Biochemist: The target is a Sel1 repeat family protein from Linnemannia hyalina: MRNGGDYLEQDYSKALQWYLKASDAGNASAMFNIGFMYDDGRGVEQDAGKAMDWCLKASDSGDARAMFNIGFMYRIGRGVEQDDGKAMEWYTKARSAELAGVTA

The starting nanobody, numbered sequentially, is: QVQLVESGGGLVQAGGSLRLSCAASGFTSNAWLVWWYRQAPGKEREWVAAINDEGDITWYADSVKGRFTISRDNAKNTVYLQMNSLKPEDTAVYYCNVYYKESVGRTGRYWGQGTQVTVSA

Here is the predicted structure of the unmutated complex.
Amino acid sequence: MRNGGDYLEQDYSKALQWYLKASDAGNASAMFNIGFMYDDGRGVEQDAGKAMDWCLKASDSGDARAMFNIGFMYRIGRGVEQDDGKAMEWYTKARSAELAGVTA
Amino acid sequence: QVQLVESGGGLVQAGGSLRLSCAASGFTSNAWLVWWYRQAPGKEREWVAAINDEGDITWYADSVKGRFTISRDNAKNTVYLQMNSLKPEDTAVYYCNVYYKESVGRTGRYWGQGTQVTVSA
């Protein structure tokens, strides 16, 4: 399956090139997608530290789903030492960003 | 051995509703994050919704806010995506992606084959 199934998808390396260009233009969604690619190890070698770095960049640009993902990375100790307190802090940040977007 | 089964897709008229399910087995705890994403032919994947392990923190893409609701039933190890007011542009294969830490330092990321949603005008 894996050897045959992956040949049907677009080149993940080209997807990364597109996201890098969009990130250079300030696109927070692209920053998040790069983080996810490093976390998943598709198109790049898996690297939890880089995944966190890119999620932090997306969070700094206001991406609430990146804040949410960072919270879960602390929840399970992915790329950082496990810490439920920090997980809750990041979840709270994500919720506040979502409510600011929804409650208008 | 972790397994994910998406279900609930189908053909529906614009304005209709569908409820997708992502049933997970082989997990030993509820410490898992669920993302729904979708991909239409010739398009990039679009992240649609997410829910944390406790079910109290959610995220939605702007394209679906107010129409889609993600929820989970941890007793059944199942996450749901309720999709209301469906539009032709919602036509895609929908995947759940589960992010779970295995007991020994490895991150488990799991997804199934997806479920087709087709919305006719």
């Amino acid at each position: 399956m894996r050897n045959g199934g992956d040949y049907l998808e677009q080149d993940y390396s080209k997807a990364l090139q597109w996201y890098l260009k969009a990130s250079d233009a300030g696109n927070a969604s692209a920053m998040f997608n790069i983080g996810f690619m490093y976390d998943d190890g598709r198109g790049v070698e898996q690297d939890a530290g880089k995944a966190m770095d890119w999620c932090l960049k997306a969070s700094d640009s206001g991406d609430a789903r990146a804040m949410f993902n960072i919270g879960f990375m602390y929840r399970i100790g992915r790329g950082v030492e496990q810490d439920d307190g920090k997980a809750m802090e990041w979840y709270t940040k994500a919720r506040s960003a979502e409510l600011a977007g929804v409650t208008a | 051995q972790v397994q994910l089964v998406e279900s609930g897709g189908g053909l529906v008229q614009a304005g209709g509703s569908l409820r997708l399910s992502c049933a997970a087995s082989g997990f030993t705890s509820n410490a898992w994050l669920v993302w729904w994403y979708r991909q239409a032919p010739g398009k990039e994947r679009e992240w649609v919704a997410a829910i944390n392990d406790e079910g109290d923190i959610t995220w939605y893409a702007d394209s679906v806010k107010g129409r889609f609701t993600i929820s989970r039933d941890n007793a059944k190890n199942t996450v749901y995506l309720q999709m209301n007011s469906l539009k032709p542009e919602d036509t895609a294969v929908y995947y759940c992606n589960v992010y779970y830490k295995e007991s020994v330092g490895r991150t488990g990321r799991y997804w199934g084959q997806g479920t087709q949603v087709t919305v006719s005008a």

Structural biologist: Every structure and every effect on binding here is computed, not measured.

Biochemist: Round one is W35L+R109Q. Binder W35, in CDR1, rests against target F32, R65, F68 and N69. R109, in CDR3, touches target F36 and forms salt bridges with D39 and D40. What would you anticipate?

Structural biologist: A predicted decline, so the start remains the working design. The nanobody docks differently: L35 grazes target F72, R75 and I76, while Q109 hydrogen-bonds to R75. Losing both a broad ring and a charge probably undermines the original fit.

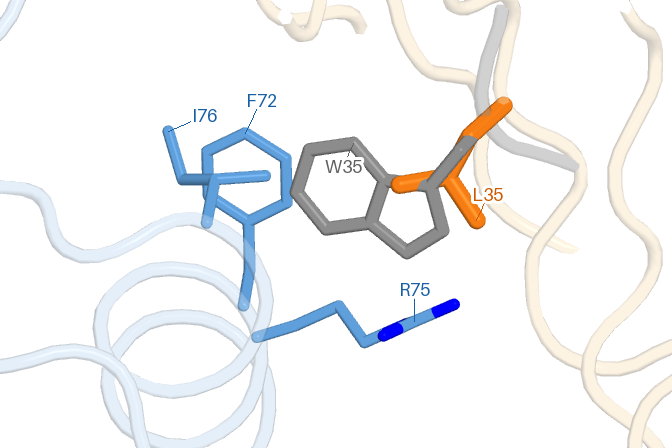
W35L near target F72, R75 and I76, with the old binder overlaid on the new pose (old side chain gray, new orange, target blue). In every panel, a dashed line is a polar contact in that particular model; the discussion ignores those that don't recur across predictions.

Biochemist: Is A50L+Y99R worth pursuing? CDR2's A50 touches target F68. CDR3's Y99 lies against target D39, F72, I76 and R78, hydrogen-bonding to D39 and R78.

Structural biologist: No, predicted binding is worse, with no reliable placement. Leucine may crowd target F68, and arginine may repel R78.

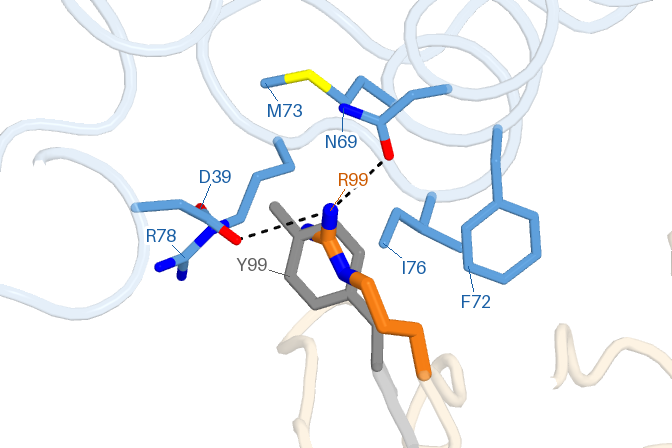
Y99R amid target D39, F72, I76 and R78.

Biochemist: What happens to affinity with Y99E+R109Y, which replaces both partners of target D39?

Structural biologist: Predicted affinity falls sharply, and the new contacts are uncertain. Adding an acid while removing a positive charge probably suits target D39 and D40 poorly.

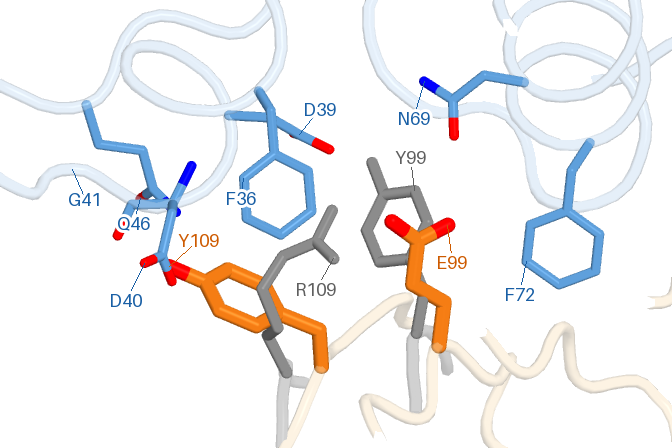
Y99E+R109Y on the earlier pose, near target F36, D39, D40 and F72.

Biochemist: CDR1's L33 contacts target F72, and CDR2's I51 brushes target F68. L33R+I51V would impair recognition: true?

Structural biologist: True, severely, in the prediction. No dependable complex emerges, but I suspect the charge introduced beside the hydrophobic ring of target F72.

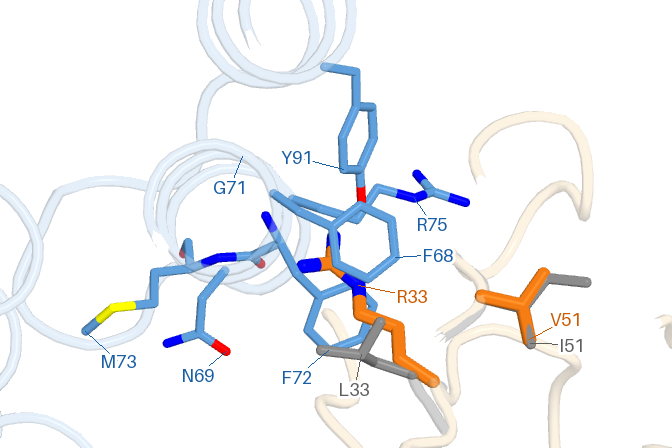
L33R+I51V on the earlier pose, near target F68 and F72.

Biochemist: Summarise I51V+R109N, which alters that light touch on target F68 and the bridges to D39 and D40.

Structural biologist: Greatly reduced predicted binding, without a clear pose. Asparagine is short and neutral, so it cannot form those salt bridges.

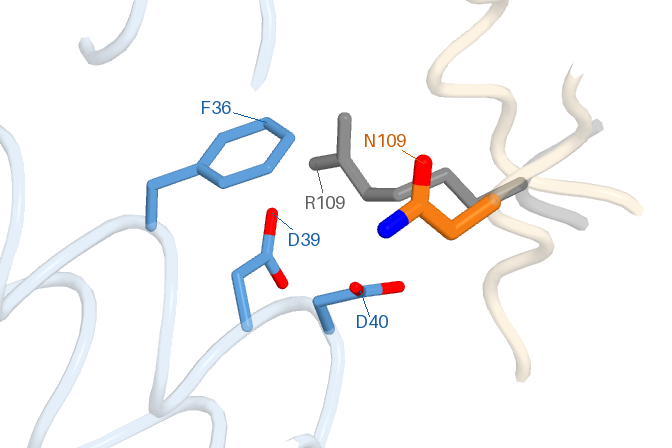
R109N on the earlier pose, near target F36, D39 and D40.

Biochemist: What would you expect from A50V+R109S, at the alanine against target F68 and the same arginine?

Structural biologist: A steep computed decline. The geometry is unresolved, but serine lacks arginine's reach and charge, and branched valine may need more room than alanine.

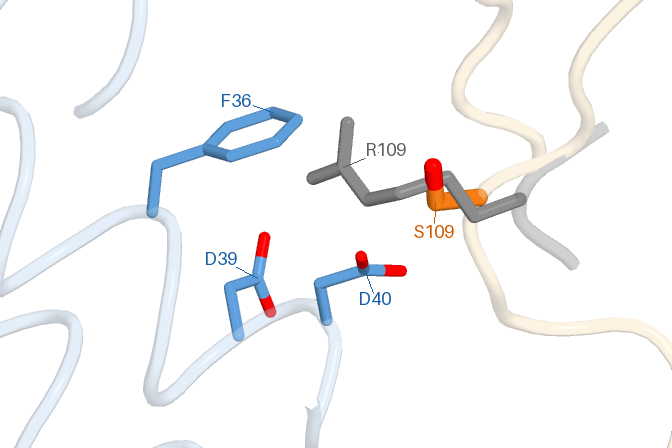
R109S on the earlier pose, near target F36, D39 and D40.

Biochemist: CDR2's W59 leans on target A64 and R65. Is W59Q+R109V, again changing the bridging arginine, worth following up?

Structural biologist: No, it is predicted to bind far worse and cannot be placed reliably. Losing aromatic packing and charge pairing could both contribute.

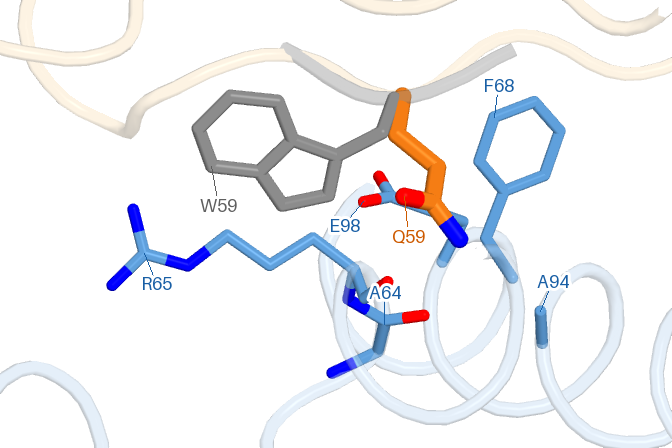
W59Q on the earlier pose, near target A64, R65 and F68.

Biochemist: How does affinity respond to D53V+R109Y? CDR2's D53 touches target F72 and pairs with R75, while binder R109 pairs with the target's acids.

Structural biologist: Modelled affinity drops heavily, leaving no trustworthy contacts. The likely cost is removing salt bridges from two loops at once.

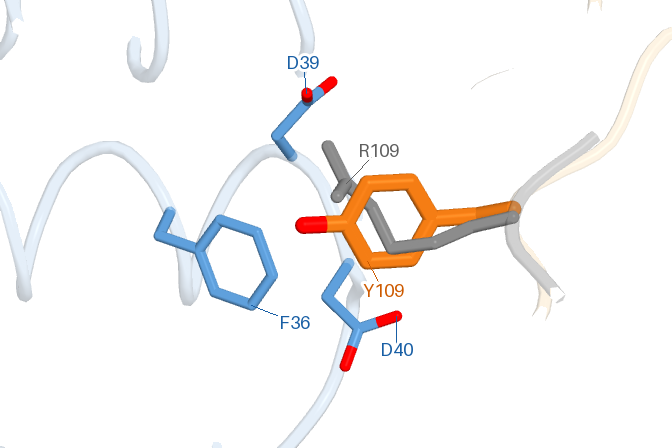
R109Y on the earlier pose, near target F36, D39 and D40.

Biochemist: CDR3's K101 contacts target I76 and hydrogen-bonds to its backbone. Is it true that K101E+R109L, also replacing the acids' partner, would impair recognition?

Structural biologist: Yes, the expected impairment is large, and the pose uncertain. The loop becomes more negative, probably a poor match for target D39 and D40.

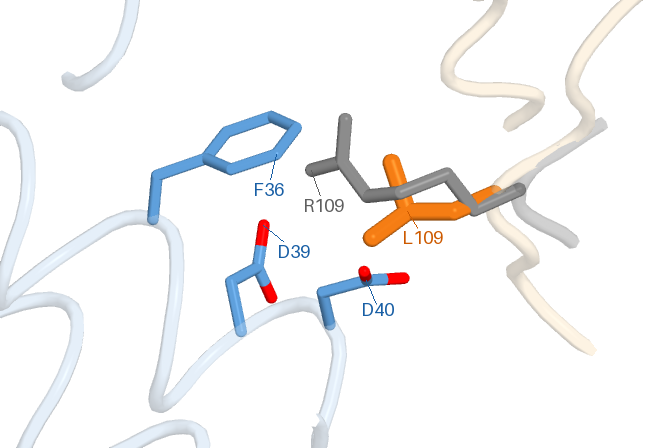
R109L on the earlier pose, near target F36, D39 and D40.

Biochemist: Sum up N52Q+R109G, changing a CDR2 contact with target Y91 along with the bridging arginine.

Structural biologist: Much weaker predicted binding, with no settled arrangement. Glycine removes the side chain and may loosen CDR3; glutamine's share is unclear.

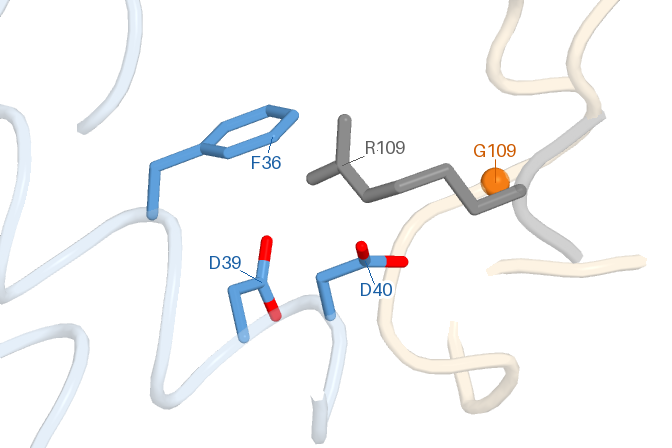
R109G on the earlier pose, near target F36, D39 and D40.

Biochemist: What do you anticipate for D53R+Y99H, at the bridge to target R75 and the ring against F72 and I76?

Structural biologist: A large predicted decline. The placement is doubtful, but arginine could repel target R75, and histidine offers less hydrophobic surface than tyrosine.

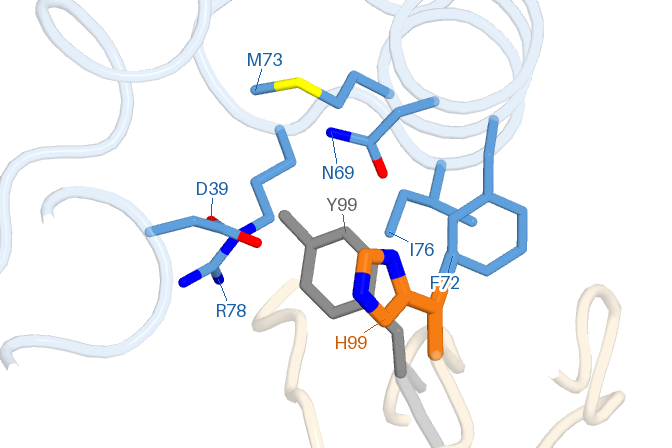
Y99H amid target D39, F72, I76 and R78.

Biochemist: Does I51V+R109E merit pursuit? It revisits the contacts with target F68 and the acidic pair.

Structural biologist: No, computed binding is far worse, with no convincing pose. Reversing the charge probably turns attraction to target D39 and D40 into repulsion.

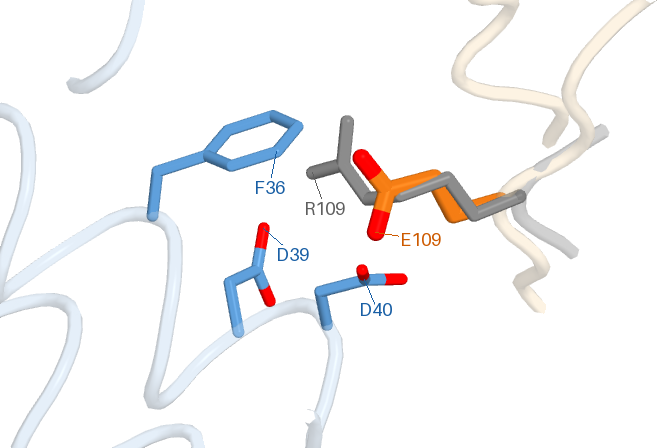
R109E on the earlier pose, near target F36, D39 and D40.

Biochemist: CDR3's T107 touches and hydrogen-bonds to target R78. What happens to affinity when it and the bridging arginine change in T107Y+R109N?

Structural biologist: It is predicted to plunge, and the contacts are unresolved. Tyrosine may be too bulky there, though the missing salt bridges could suffice.

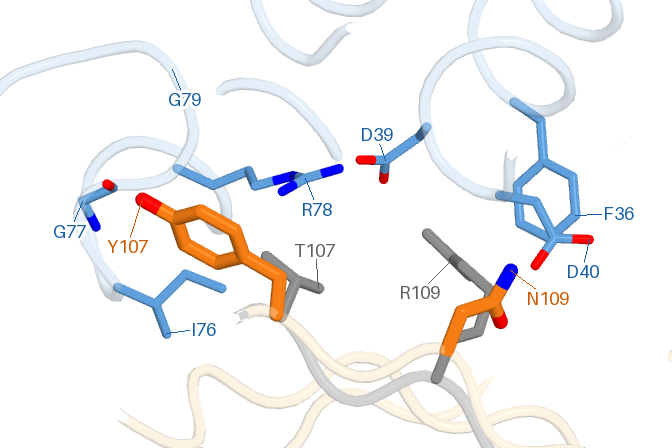
T107Y+R109N on the earlier pose, near target D39, D40, I76 and R78.

Biochemist: D53Y+Y99H changes the partners of target R75 and R78, both also touching F72. It would impair recognition: true or false?

Structural biologist: True, and badly, by prediction. No clear pose emerges. Tyrosine is neutral, so simply losing the acid, or having histidine at 99, may be enough.

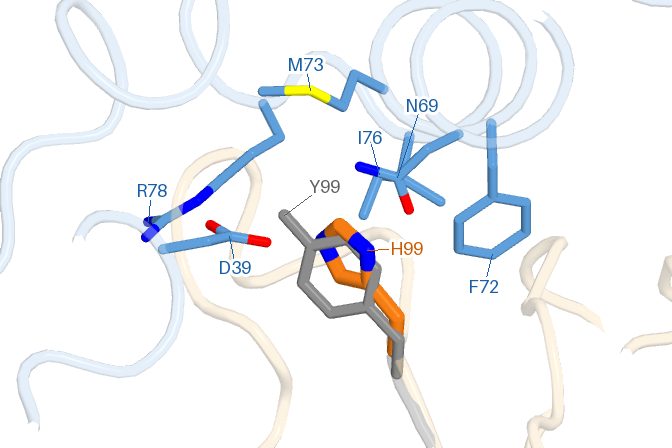
Y99H on the earlier pose, near target D39, F72, I76 and R78.

Biochemist: CDR1's W32 only skims target F72. Summarise W32I+R109N, which also changes the partner of target D39 and D40.

Structural biologist: Strongly reduced modelled binding, without dependable contacts. The arginine's loss is the likelier cause, although tryptophan might support its own loop.

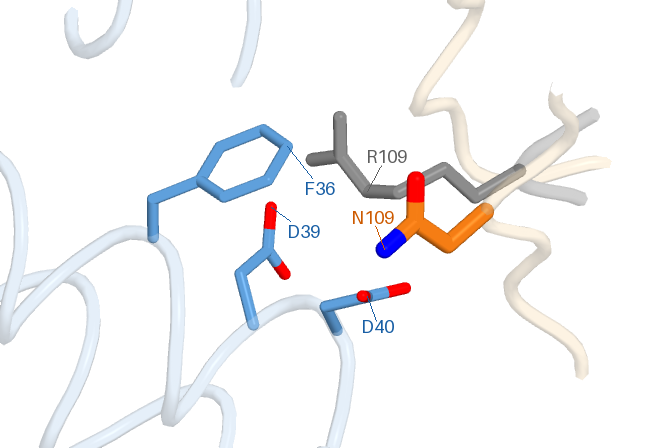
R109N on the earlier pose, near target F36, D39 and D40.

Biochemist: What would you expect from L33A+V104S? Binder L33 sits against target F72, while CDR3's V104 has no consistent target contact.

Structural biologist: A predicted improvement, making this the working design. A33 still touches target F72, S104 still lacks a steady partner, and framework W111 now meets target F36 and hydrogen-bonds to D40. The smaller alanine may let the nanobody settle more snugly, but neither mutation is tested alone.

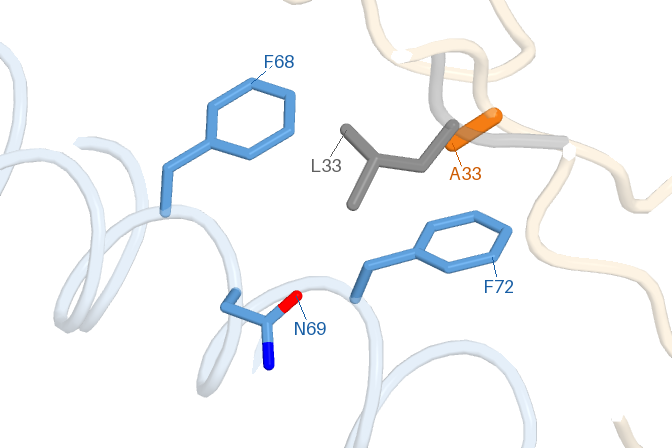
L33A beside target F68, N69 and F72.

Biochemist: In that design, CDR1's A31 grazes target F72 and I76. Binder Y99 hydrogen-bonds to target D39 and contacts it, N69, F72, M73 and R78. Is adding A31I+Y99F worthwhile?

Structural biologist: Yes, it is predicted to bind better, and both mutations are kept. I31 rests on target F72, while F99 nestles against F72, M73, I76 and R78, giving up the hydrogen bond. Better hydrophobic packing plausibly outweighs that loss, though the credit cannot be divided.

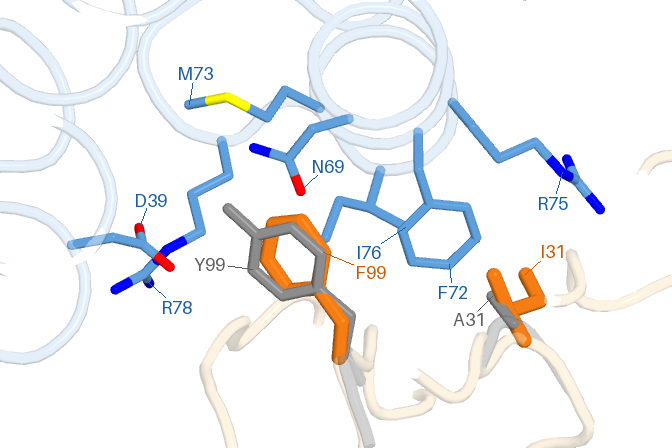
A31I+Y99F near target F72, M73, I76 and R78.

Biochemist: Which design comes out best overall?

Structural biologist: The one carrying A31I+L33A+Y99F+V104S, predicted to be far better than the start, with a confidently modelled interface: QVQLVESGGGLVQAGGSLRLSCAASGFTSNIWAVWWYRQAPGKEREWVAAINDEGDITWYADSVKGRFTISRDNAKNTVYLQMNSLKPEDTAVYYCNVFYKESSGRTGRYWGQGTQVTVSA

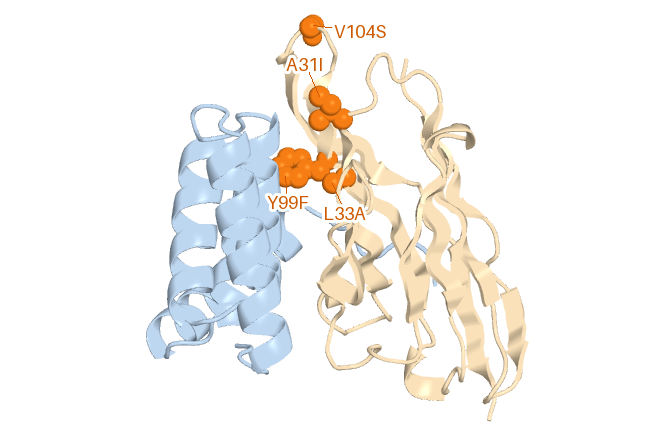
The final complex, with the target pale blue, the binder pale orange and the mutated side chains as orange spheres.

Biochemist: So what does this target want from a binder?

Structural biologist: The predictions favor hydrophobic packing on its helices, flanked by matched charges. Binder W35 and W47 cover target F32, F36 and F68 between them, and W59 covers A64 and R65. Around target F72, the preferred combination is aliphatic I31, small A33 and aromatic F99, with another small side chain, A50, against target F68.

They also favor keeping the polar partners: binder D53 with target R75, K65 with target E98, T107 with target R78, and W111 with target D40. Binder R109 ends up bridging to target D39 and hydrogen-bonding to N69. Every variant replacing it fares worse, though always alongside a second mutation.

With that same caveat, the predictions argue against losing the acid at binder position 53, enlarging 50, putting arginine at 33, or placing a charged residue or histidine at 99.